The binder covers a patch of β-strands and adjoining loops on a fimbrial protein from Deinococcus sp. It is a 64-residue, three-helix minibinder that meets this surface mainly through helices 1 and 3. All structures and outcomes here are model predictions, with no experiment behind them.

Target sequence: MKGLNGRLILGTVAGLLLLGQTLAATNATNNVTVTIPSVSEIRLTQNSSNAAVANPAITFAPTAAQIISAAEAPINIDPTATPGFNRVSYLVNRNVNWSVAVKASGNPSFPAGLSLGDVLLLYSSNDGDGNPAGGSSLNMSTSDQTVDSGNEKTNSFQHTSLGYQLRLTGDEAEGSSSGVVIQFTLTTP

Starting binder: SSPAEEYERFMRRFRENERLFRAFLEKFPPGDLSPEAKEEYERLFGAGPSAKRQFKINMKRAAQ

Structure prediction before any mutation:
Amino acid sequence: MKGLNGRLILGTVAGLLLLGQTLAATNATNNVTVTIPSVSEIRLTQNSSNAAVANPAITFAPTAAQIISAAEAPINIDPTATPGFNRVSYLVNRNVNWSVAVKASGNPSFPAGLSLGDVLLLYSSNDGDGNPAGGSSLNMSTSDQTVDSGNEKTNSFQHTSLGYQLRLTGDEAEGSSSGVVIQFTLTTP
Amino acid sequence: SSPAEEYERFMRRFRENERLFRAFLEKFPPGDLSPEAKEEYERLFGAGPSAKRQFKINMKRAAQ
């Protein structure tokens, strides 16, 4: 009786252990799928924020003294009031050839003695610290002029710092410009 | 600092960098993309990603 009961009990436990081992799940898993959309975004910003500036504008209102000084020797002047933006900022989340260009896209008209080419854009791309890294200038034109390009996705918004100047010679007639709209374009394939 | 002070400091850096680039062009003519020109550009303006992209753009524009 003891040996038969011991054999039966051991055989039953061994059979149950084998079944338990073949049926036991010691972990459970699930899949997670994340899908990120394509993004191409461009905006005008100021150093402290990646938010688009609501009413980006540049105003040149030279004084009579500045015009008189320009008549003695040509000068470049800054905007009359501090601009509300100082960067073009762009985000591309694909490793593609991208470019950022600028042109005048309105129907520009100027007082005699001024032209679109007297509007100067100073530009430099940034290394993420908000400081210009190398600098160049261009005369504004109705044709696109490249200010930055690359072939890799950006890390968040990437920036080109902007400054505007107006060249004066003293030859300018009294009056106001119209239709001077400066357009930045991000191009991706 | 105030927004006007930030803009003025920013414009001073633009003007200084433009002055340095004009001096650089006296040594390396517009459109010179040689390793020597690139090395000197990076010495003046840094070796970061922005300076590397801007070297080609600025040298091409200077040649136009």
């Amino acid at each position: 009786m003891k040996g038969l009961n011991g054999r039966l009990i051991l055989g039953t436990v061994a059979g149950l252990l084998l079944l338990g081992q073949t049926l036991a799940a010691t972990n459970a898993t699930n899949n997670v799928t994340v899908t990120i959309p394509s993004v191409s975004e461009i905006r005008l910003t100021q150093n402290s924020s990646n938010a688009a500036v609501a009413n980006p504008a540049i105003t040149f209102a030279p004084t009579a003294a500045q015009i008189i000084s320009a008549a003695e020797a040509p000068i470049n002047i800054d905007p009359t009031a501090t601009p509300g933006f100082n960067r073009v900022s762009y985000l591309v989340n694909r490793n593609v050839n991208w470019s950022v260009a600028v042109k005048a896209s309105g129907n520009p008209s100027f007082p005699a003695g001024l032209s679109l080419g007297d509007v100067l854009l100073l530009y430099s791309s940034n290394d993420g610290d908000g400081n210009p890294a190398g600098g160049s200038s261009l005369n504004m034109s109705t044709s696109d002029q490249t200010v930055d390009s690359g072939n890799e996705k950006t890390n968040s918004f990437q920036h080109t710092s902007l400054g505007y100047q107006l060249r004066l010679t003293g030859d300018e007639a009294e009056g106001s410009s119209s239709g001077v709209v400066i357009q930045f374009t991000l191009t991706t394939p | 600092s105030s927004p006007a002070e930030e803009y003025e400091r920013f414009m001073r850096r633009f003007r200084e960098n433009e002055r340095l680039f004009r001096a650089f062009l006296e040594k390396f003519p517009p459109g010179d993309l040689s390793p020597e020109a690139k090395e000197e550009y990076e010495r003046l303006f840094g070796a970061g990603p922005s300076a590397k992209r801007q070297f080609k753009i600025n040298m091409k524009r200077a040649a136009q």

Each mutant is compared with the parent, the best design up to that point.

## Mutant 1: F45I

F45I is predicted to weaken binding. The parent's Phe45, in helix 2, lies against target Gly134, whereas the mutant has no reliable placement. Glycine leaves its backbone exposed, and a flat ring probably covers it better than branched isoleucine.

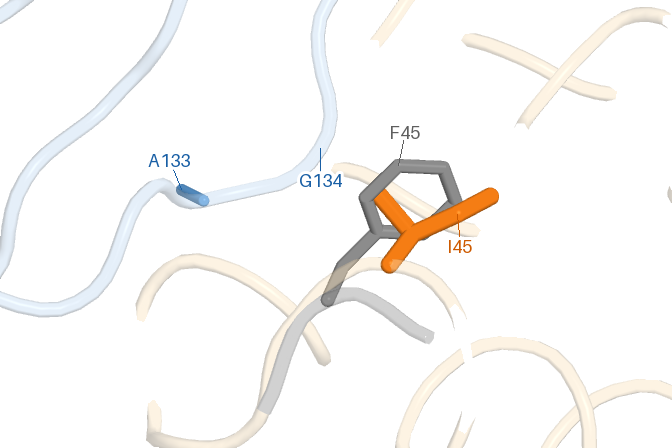
F45I near target Ala133 and Gly134, with the old side chain gray, the new one orange and target residues blue. Here and below, any dashes link polar atoms that lie close in one sampled model; some don't hold up in repeat predictions, and the text doesn't count them.

## Mutant 2: R15Q/F45Q/Q54E

With R15Q/F45Q/Q54E, predicted affinity decreases sharply, and the model cannot settle on a complex. The replacements remove the charge that pairs binder Arg15 with target Asp78, take the ring off target Gly134, and alter a glutamine that hydrogen-bonds to target Ser125 and the Val147 backbone. Any of them could be responsible.

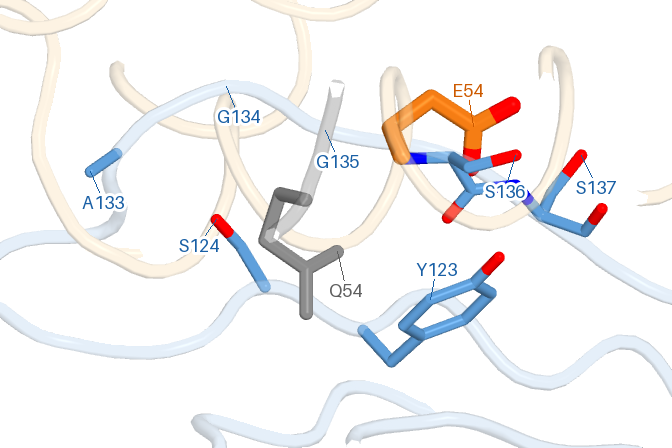
Q54E laid onto the parent's pose, with target Tyr123, Ser124 and Ala133 through Ser137.

## Mutant 3: P49T

P49T is expected to hurt. Binder Pro49, in helix 3, only grazes target Asp127, so its contacts do not explain why the mutant docks uncertainly. Proline's rigidity may help shape this end of the helix.

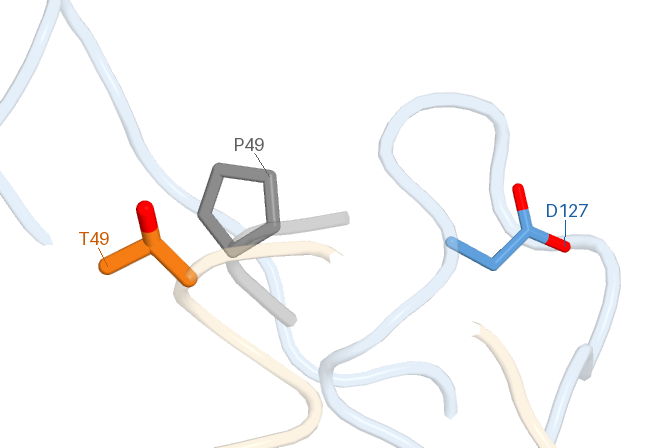
P49T beside target Asp127.

## Mutant 4: F14Y/P49S

The modelled interface deteriorates with F14Y/P49S, leaving no trustworthy pose. Binder Phe14, in helix 1, sits among target residues including Leu122, Tyr123 and Pro132, and tyrosine adds a hydroxyl there. Since replacing Pro49 alone was unfavorable, the ring change need not be the cause.

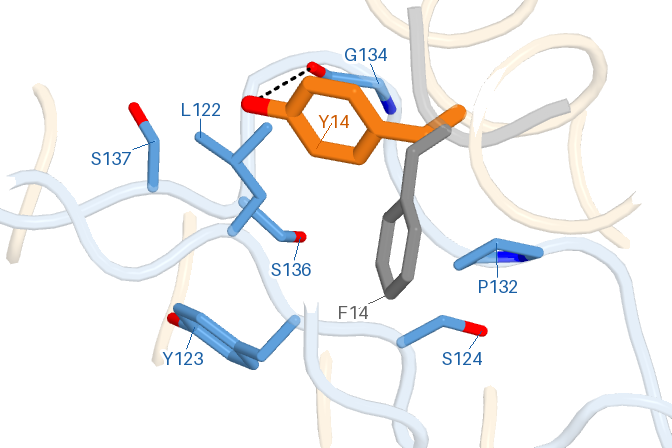
F14Y with target Leu122, Tyr123, Pro132 and Ser137.

## Mutant 5: F10Y/A51V

F10Y/A51V is predicted to strengthen binding and becomes the parent. In helix 1, Tyr10 gives up phenylalanine's contact with target Pro132 but hydrogen-bonds to the backbone of target Asn86 and Leu162. Val51 in helix 3, like the alanine before it, only brushes the target. Elsewhere, binder Tyr41 and Asn58 gain hydrogen bonds to the target's Gly134 backbone, while binder Ser50 loses its bonds to target Asp127. Neither replacement can be credited alone.

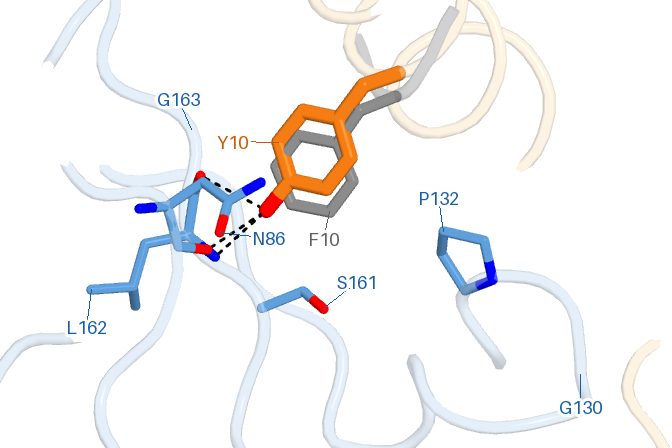
F10Y with target Asn86, Pro132, Ser161 and Leu162.

## Mutant 6: Y7R/Y10F/F21Y

Predicted affinity increases greatly with Y7R/Y10F/F21Y, all in helix 1, and this mutant is carried forward. Tyr7 rested on target Thr82 and Pro83. Arg7 instead hydrogen-bonds to the target's Tyr164 backbone and forms a salt bridge with its Asp78, which binder Arg15 releases.

The restored Phe10 trades its backbone hydrogen bonds for packing on target residues including Leu122, Tyr123 and Pro132. Tyr21 lies across target Gly134 and Gly135, where phenylalanine scarcely reached the latter. Charge pairing and fuller ring packing plausibly both contribute, but their shares are unknown.

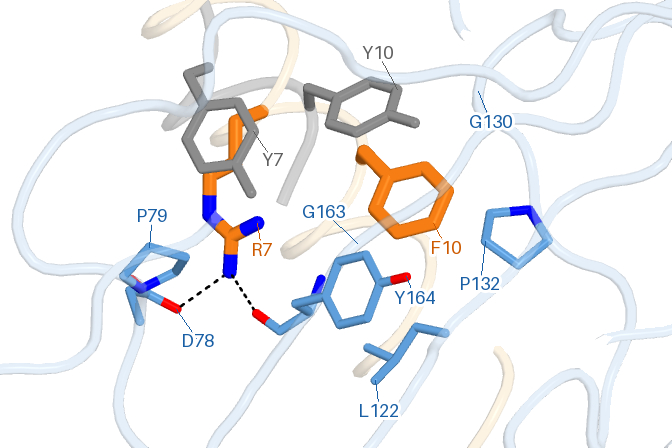
Y10F and Y7R with target Asp78, Pro79, Leu122, Pro132 and Tyr164.

## Mutant 7: Q54E

Q54E is predicted to be very harmful, and no dependable complex emerges. Binder Gln54, in helix 3, hydrogen-bonds to target Ser125 and the Val147 backbone. Glutamate has a similar shape but cannot donate a hydrogen bond through its side chain, and its charge may be unwelcome near target Asp148.

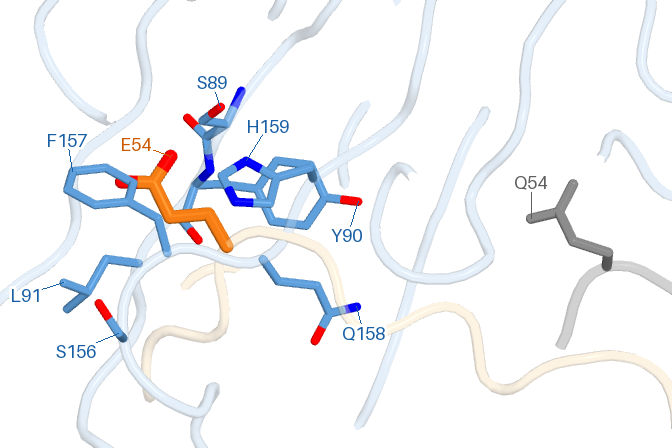
Q54E laid onto the parent's pose, with target Ser89 through Leu91 and Ser156 through His159.

## Mutant 8: Y21H

The modelled interface deteriorates markedly with Y21H. His21 still touches target Gly134 and exchanges packing on Gly135 for a hydrogen bond to its backbone. Other contacts shift too, with binder Phe14 leaving target Pro132 and binder Met11 leaving target Gln165. The smaller, more polar ring may cover the glycines less well, a loss the new bond apparently cannot repay.

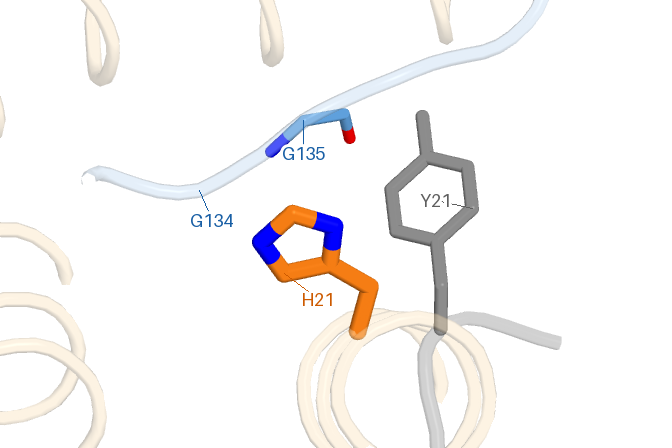
Y21H beside target Gly134 and Gly135.

## Mutant 9: M11F/R13T/S50L

M11F/R13T/S50L is expected to hurt badly, and the binder's placement becomes uncertain. In the parent, Met11 fits against target Leu122 and Gln165, Arg13 hydrogen-bonds to the target's Asp129 backbone, and Ser50 bonds to target Asn126. A rigid ring, a shorter reach or a lost hydroxyl could each disturb the fit.

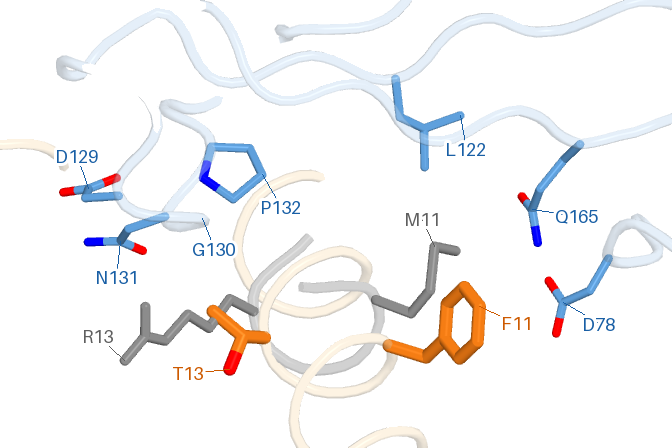
M11F and R13T laid onto the parent's pose, with target Leu122, Asp129, Asn131 and Gln165.

## Mutant 10: R13Q/R53F

R13Q/R53F is predicted to weaken binding severely, with no convincing pose. Besides Arg13 and its loop contacts, the binder loses Arg53 from helix 3, which pairs with target Asp148 and hydrogen-bonds to the Ser149 backbone. Phenylalanine can do neither, though the two replacements cannot be separated here.

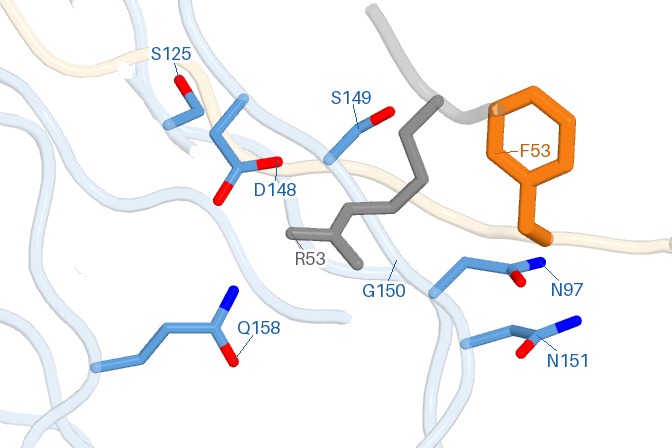
R53F laid onto the parent's pose, with target Asp148, Ser149 and Gly150.

## Mutant 11: F10Q

Predicted affinity decreases steeply with F10Q, and the model finds no secure placement. Binder Phe10 nestles among target Leu122, Tyr123, Gly130, Pro132, Ser161 and Gly163. A flexible, polar glutamine is probably a poor substitute for a broad ring on this partly hydrophobic surface.

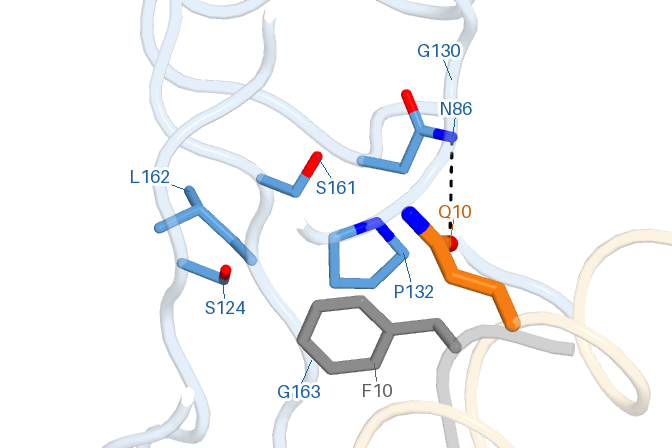
F10Q with target Gly130, Pro132, Ser161 and Gly163.

## Mutant 12: E6N/R13V/N17L

E6N/R13V/N17L is predicted to be strongly harmful and yields no reliable complex. All three helix 1 side chains hydrogen-bond to the target in the parent: Glu6 to Asn47, Arg13 to the Asp129 backbone, and Asn17 to Asn131 and the Pro132 backbone. Valine and leucine cannot make such bonds, and asparagine is shorter than glutamate, so the cause is ambiguous.

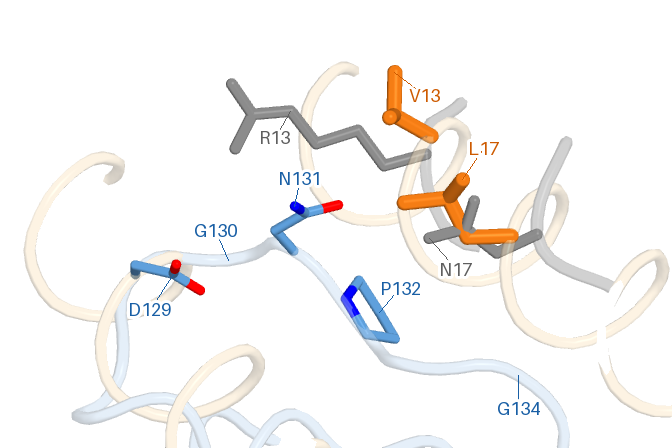
R13V and N17L laid onto the parent's pose, with target Asp129 through Pro132 and Gly134.

## Mutant 13: N17L

N17L alone is expected to hurt greatly, again leaving the pose unresolved. Leucine is close to asparagine in size, but would face target Asn131 and the Pro132 backbone without a polar group to satisfy them. This replacement could be enough to account for the previous result.

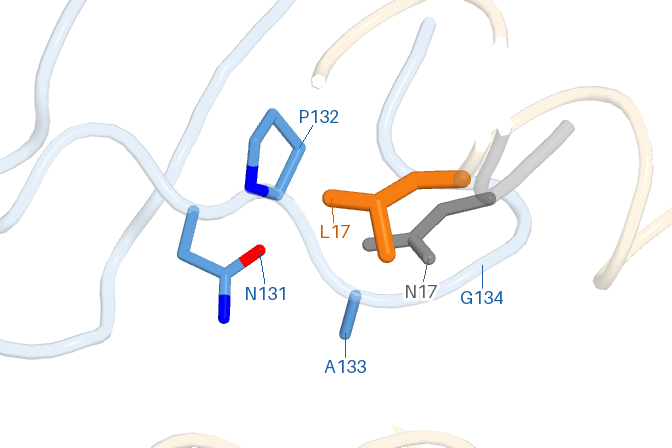
N17L laid onto the parent's pose, with target Asn131 through Gly134.

## Mutant 14: A4W/F10Y

With A4W/F10Y the modelled interface deteriorates badly, and docking is uncertain. Binder Ala4, in helix 1, only skims target Thr82, and tryptophan may be too bulky there. The Tyr10 hydroxyl might also crowd the site that Phe10 now occupies, but tyrosine was part of a favorable pair earlier and cannot be singled out.

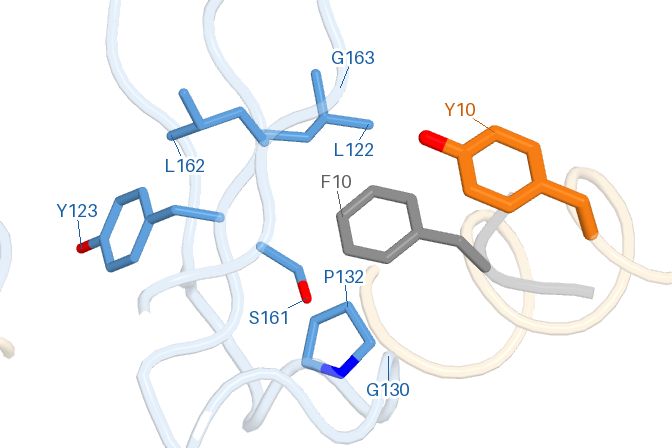
F10Y laid onto the parent's pose, with target Leu122, Tyr123, Pro132 and Gly163.

## Mutant 15: F14Y

F14Y is predicted to be helpful and gives the new parent. The ring keeps its packing on target Leu122, Pro132 and Ser137 and adds a hydrogen bond to Ser137. The hydroxyl appears to find a partner at no cost in packing. This casts suspicion on P49S in mutant 4, although the parent was different then.

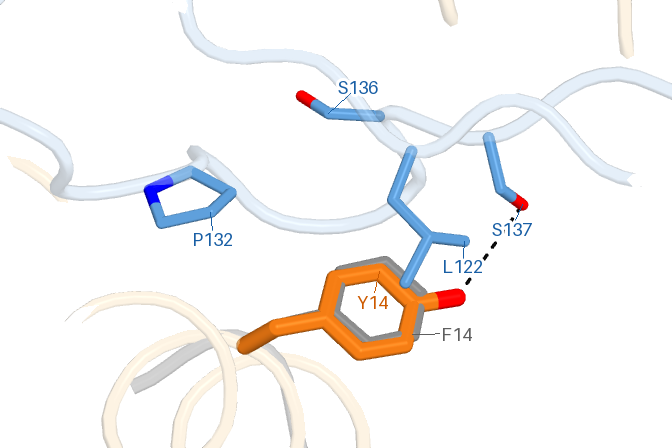
F14Y with target Leu122, Pro132, Ser136 and Ser137.

## Mutant 16: R53I

R53I is predicted to weaken binding substantially. The salt bridge to target Asp148 and the hydrogen bond to the Ser149 backbone vanish, and the binder adopts a different pose. There Ile53 makes a backbone hydrogen bond with target Ile58 and packs on it and on target Phe60, Val119, Val180 and Ile182. The move suggests that Arg53 helps hold the binder at its original site.

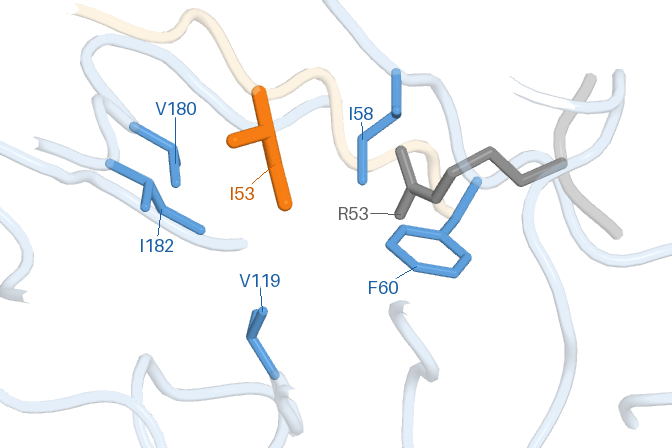
R53I with the parent laid onto the new pose, beside target Ile58, Phe60, Val119, Val180 and Ile182.

## Mutant 17: N17S

N17S is predicted to be harmless but no real gain, so the parent stays. Ser17 loses the hydrogen bond to target Asn131 yet keeps the one to the Pro132 backbone, while neighboring contacts shift. Taken with N17L, this suggests that the backbone bond is the more important one.

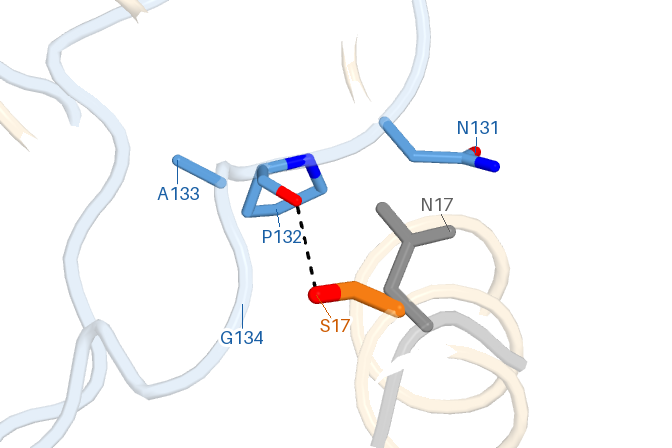
N17S with target Asn131 through Gly134.

## The final design

The best design overall is mutant 15, which differs from the start by Y7R/F14Y/F21Y/A51V. Its interface is modelled with confidence, and it is predicted to bind far better than the starting binder.

Final binder: SSPAEERERFMRRYRENERLYRAFLEKFPPGDLSPEAKEEYERLFGAGPSVKRQFKINMKRAAQ

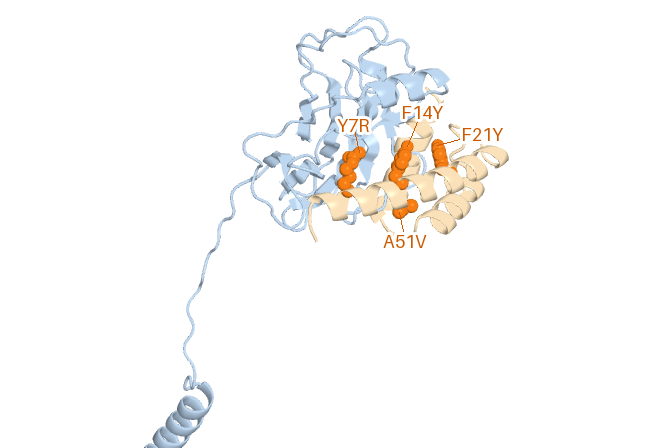
The final complex, with the target pale blue, the binder pale orange and side chains that differ from the start as orange spheres.

The predictions favor a binder with aromatic rings along helix 1: Phe10 and Tyr14 against target Leu122 and Pro132, with the tyrosine hydroxyl reaching target Ser137. The target's glycine-rich loop seems to suit broad rings too, supplied by binder Tyr21 and Phe45. Around these, the predictions favor binder Arg53 opposite target Asp148, a neutral amide at binder position 54, and a small hydrogen-bonding side chain, Asn or Ser, at position 17. Binder Arg7 pairs with target Asp78, though it arrived only in combination, as did Val51. Binder Arg13 and Pro49 are worth keeping, as no mutant lacking either fared well.

The replacements to avoid in the binder, on these predictions, are glutamine at 10, histidine at 21, isoleucine at 45, an acid at 54, and hydrophobic side chains in place of the polar contacts at 17 and 53.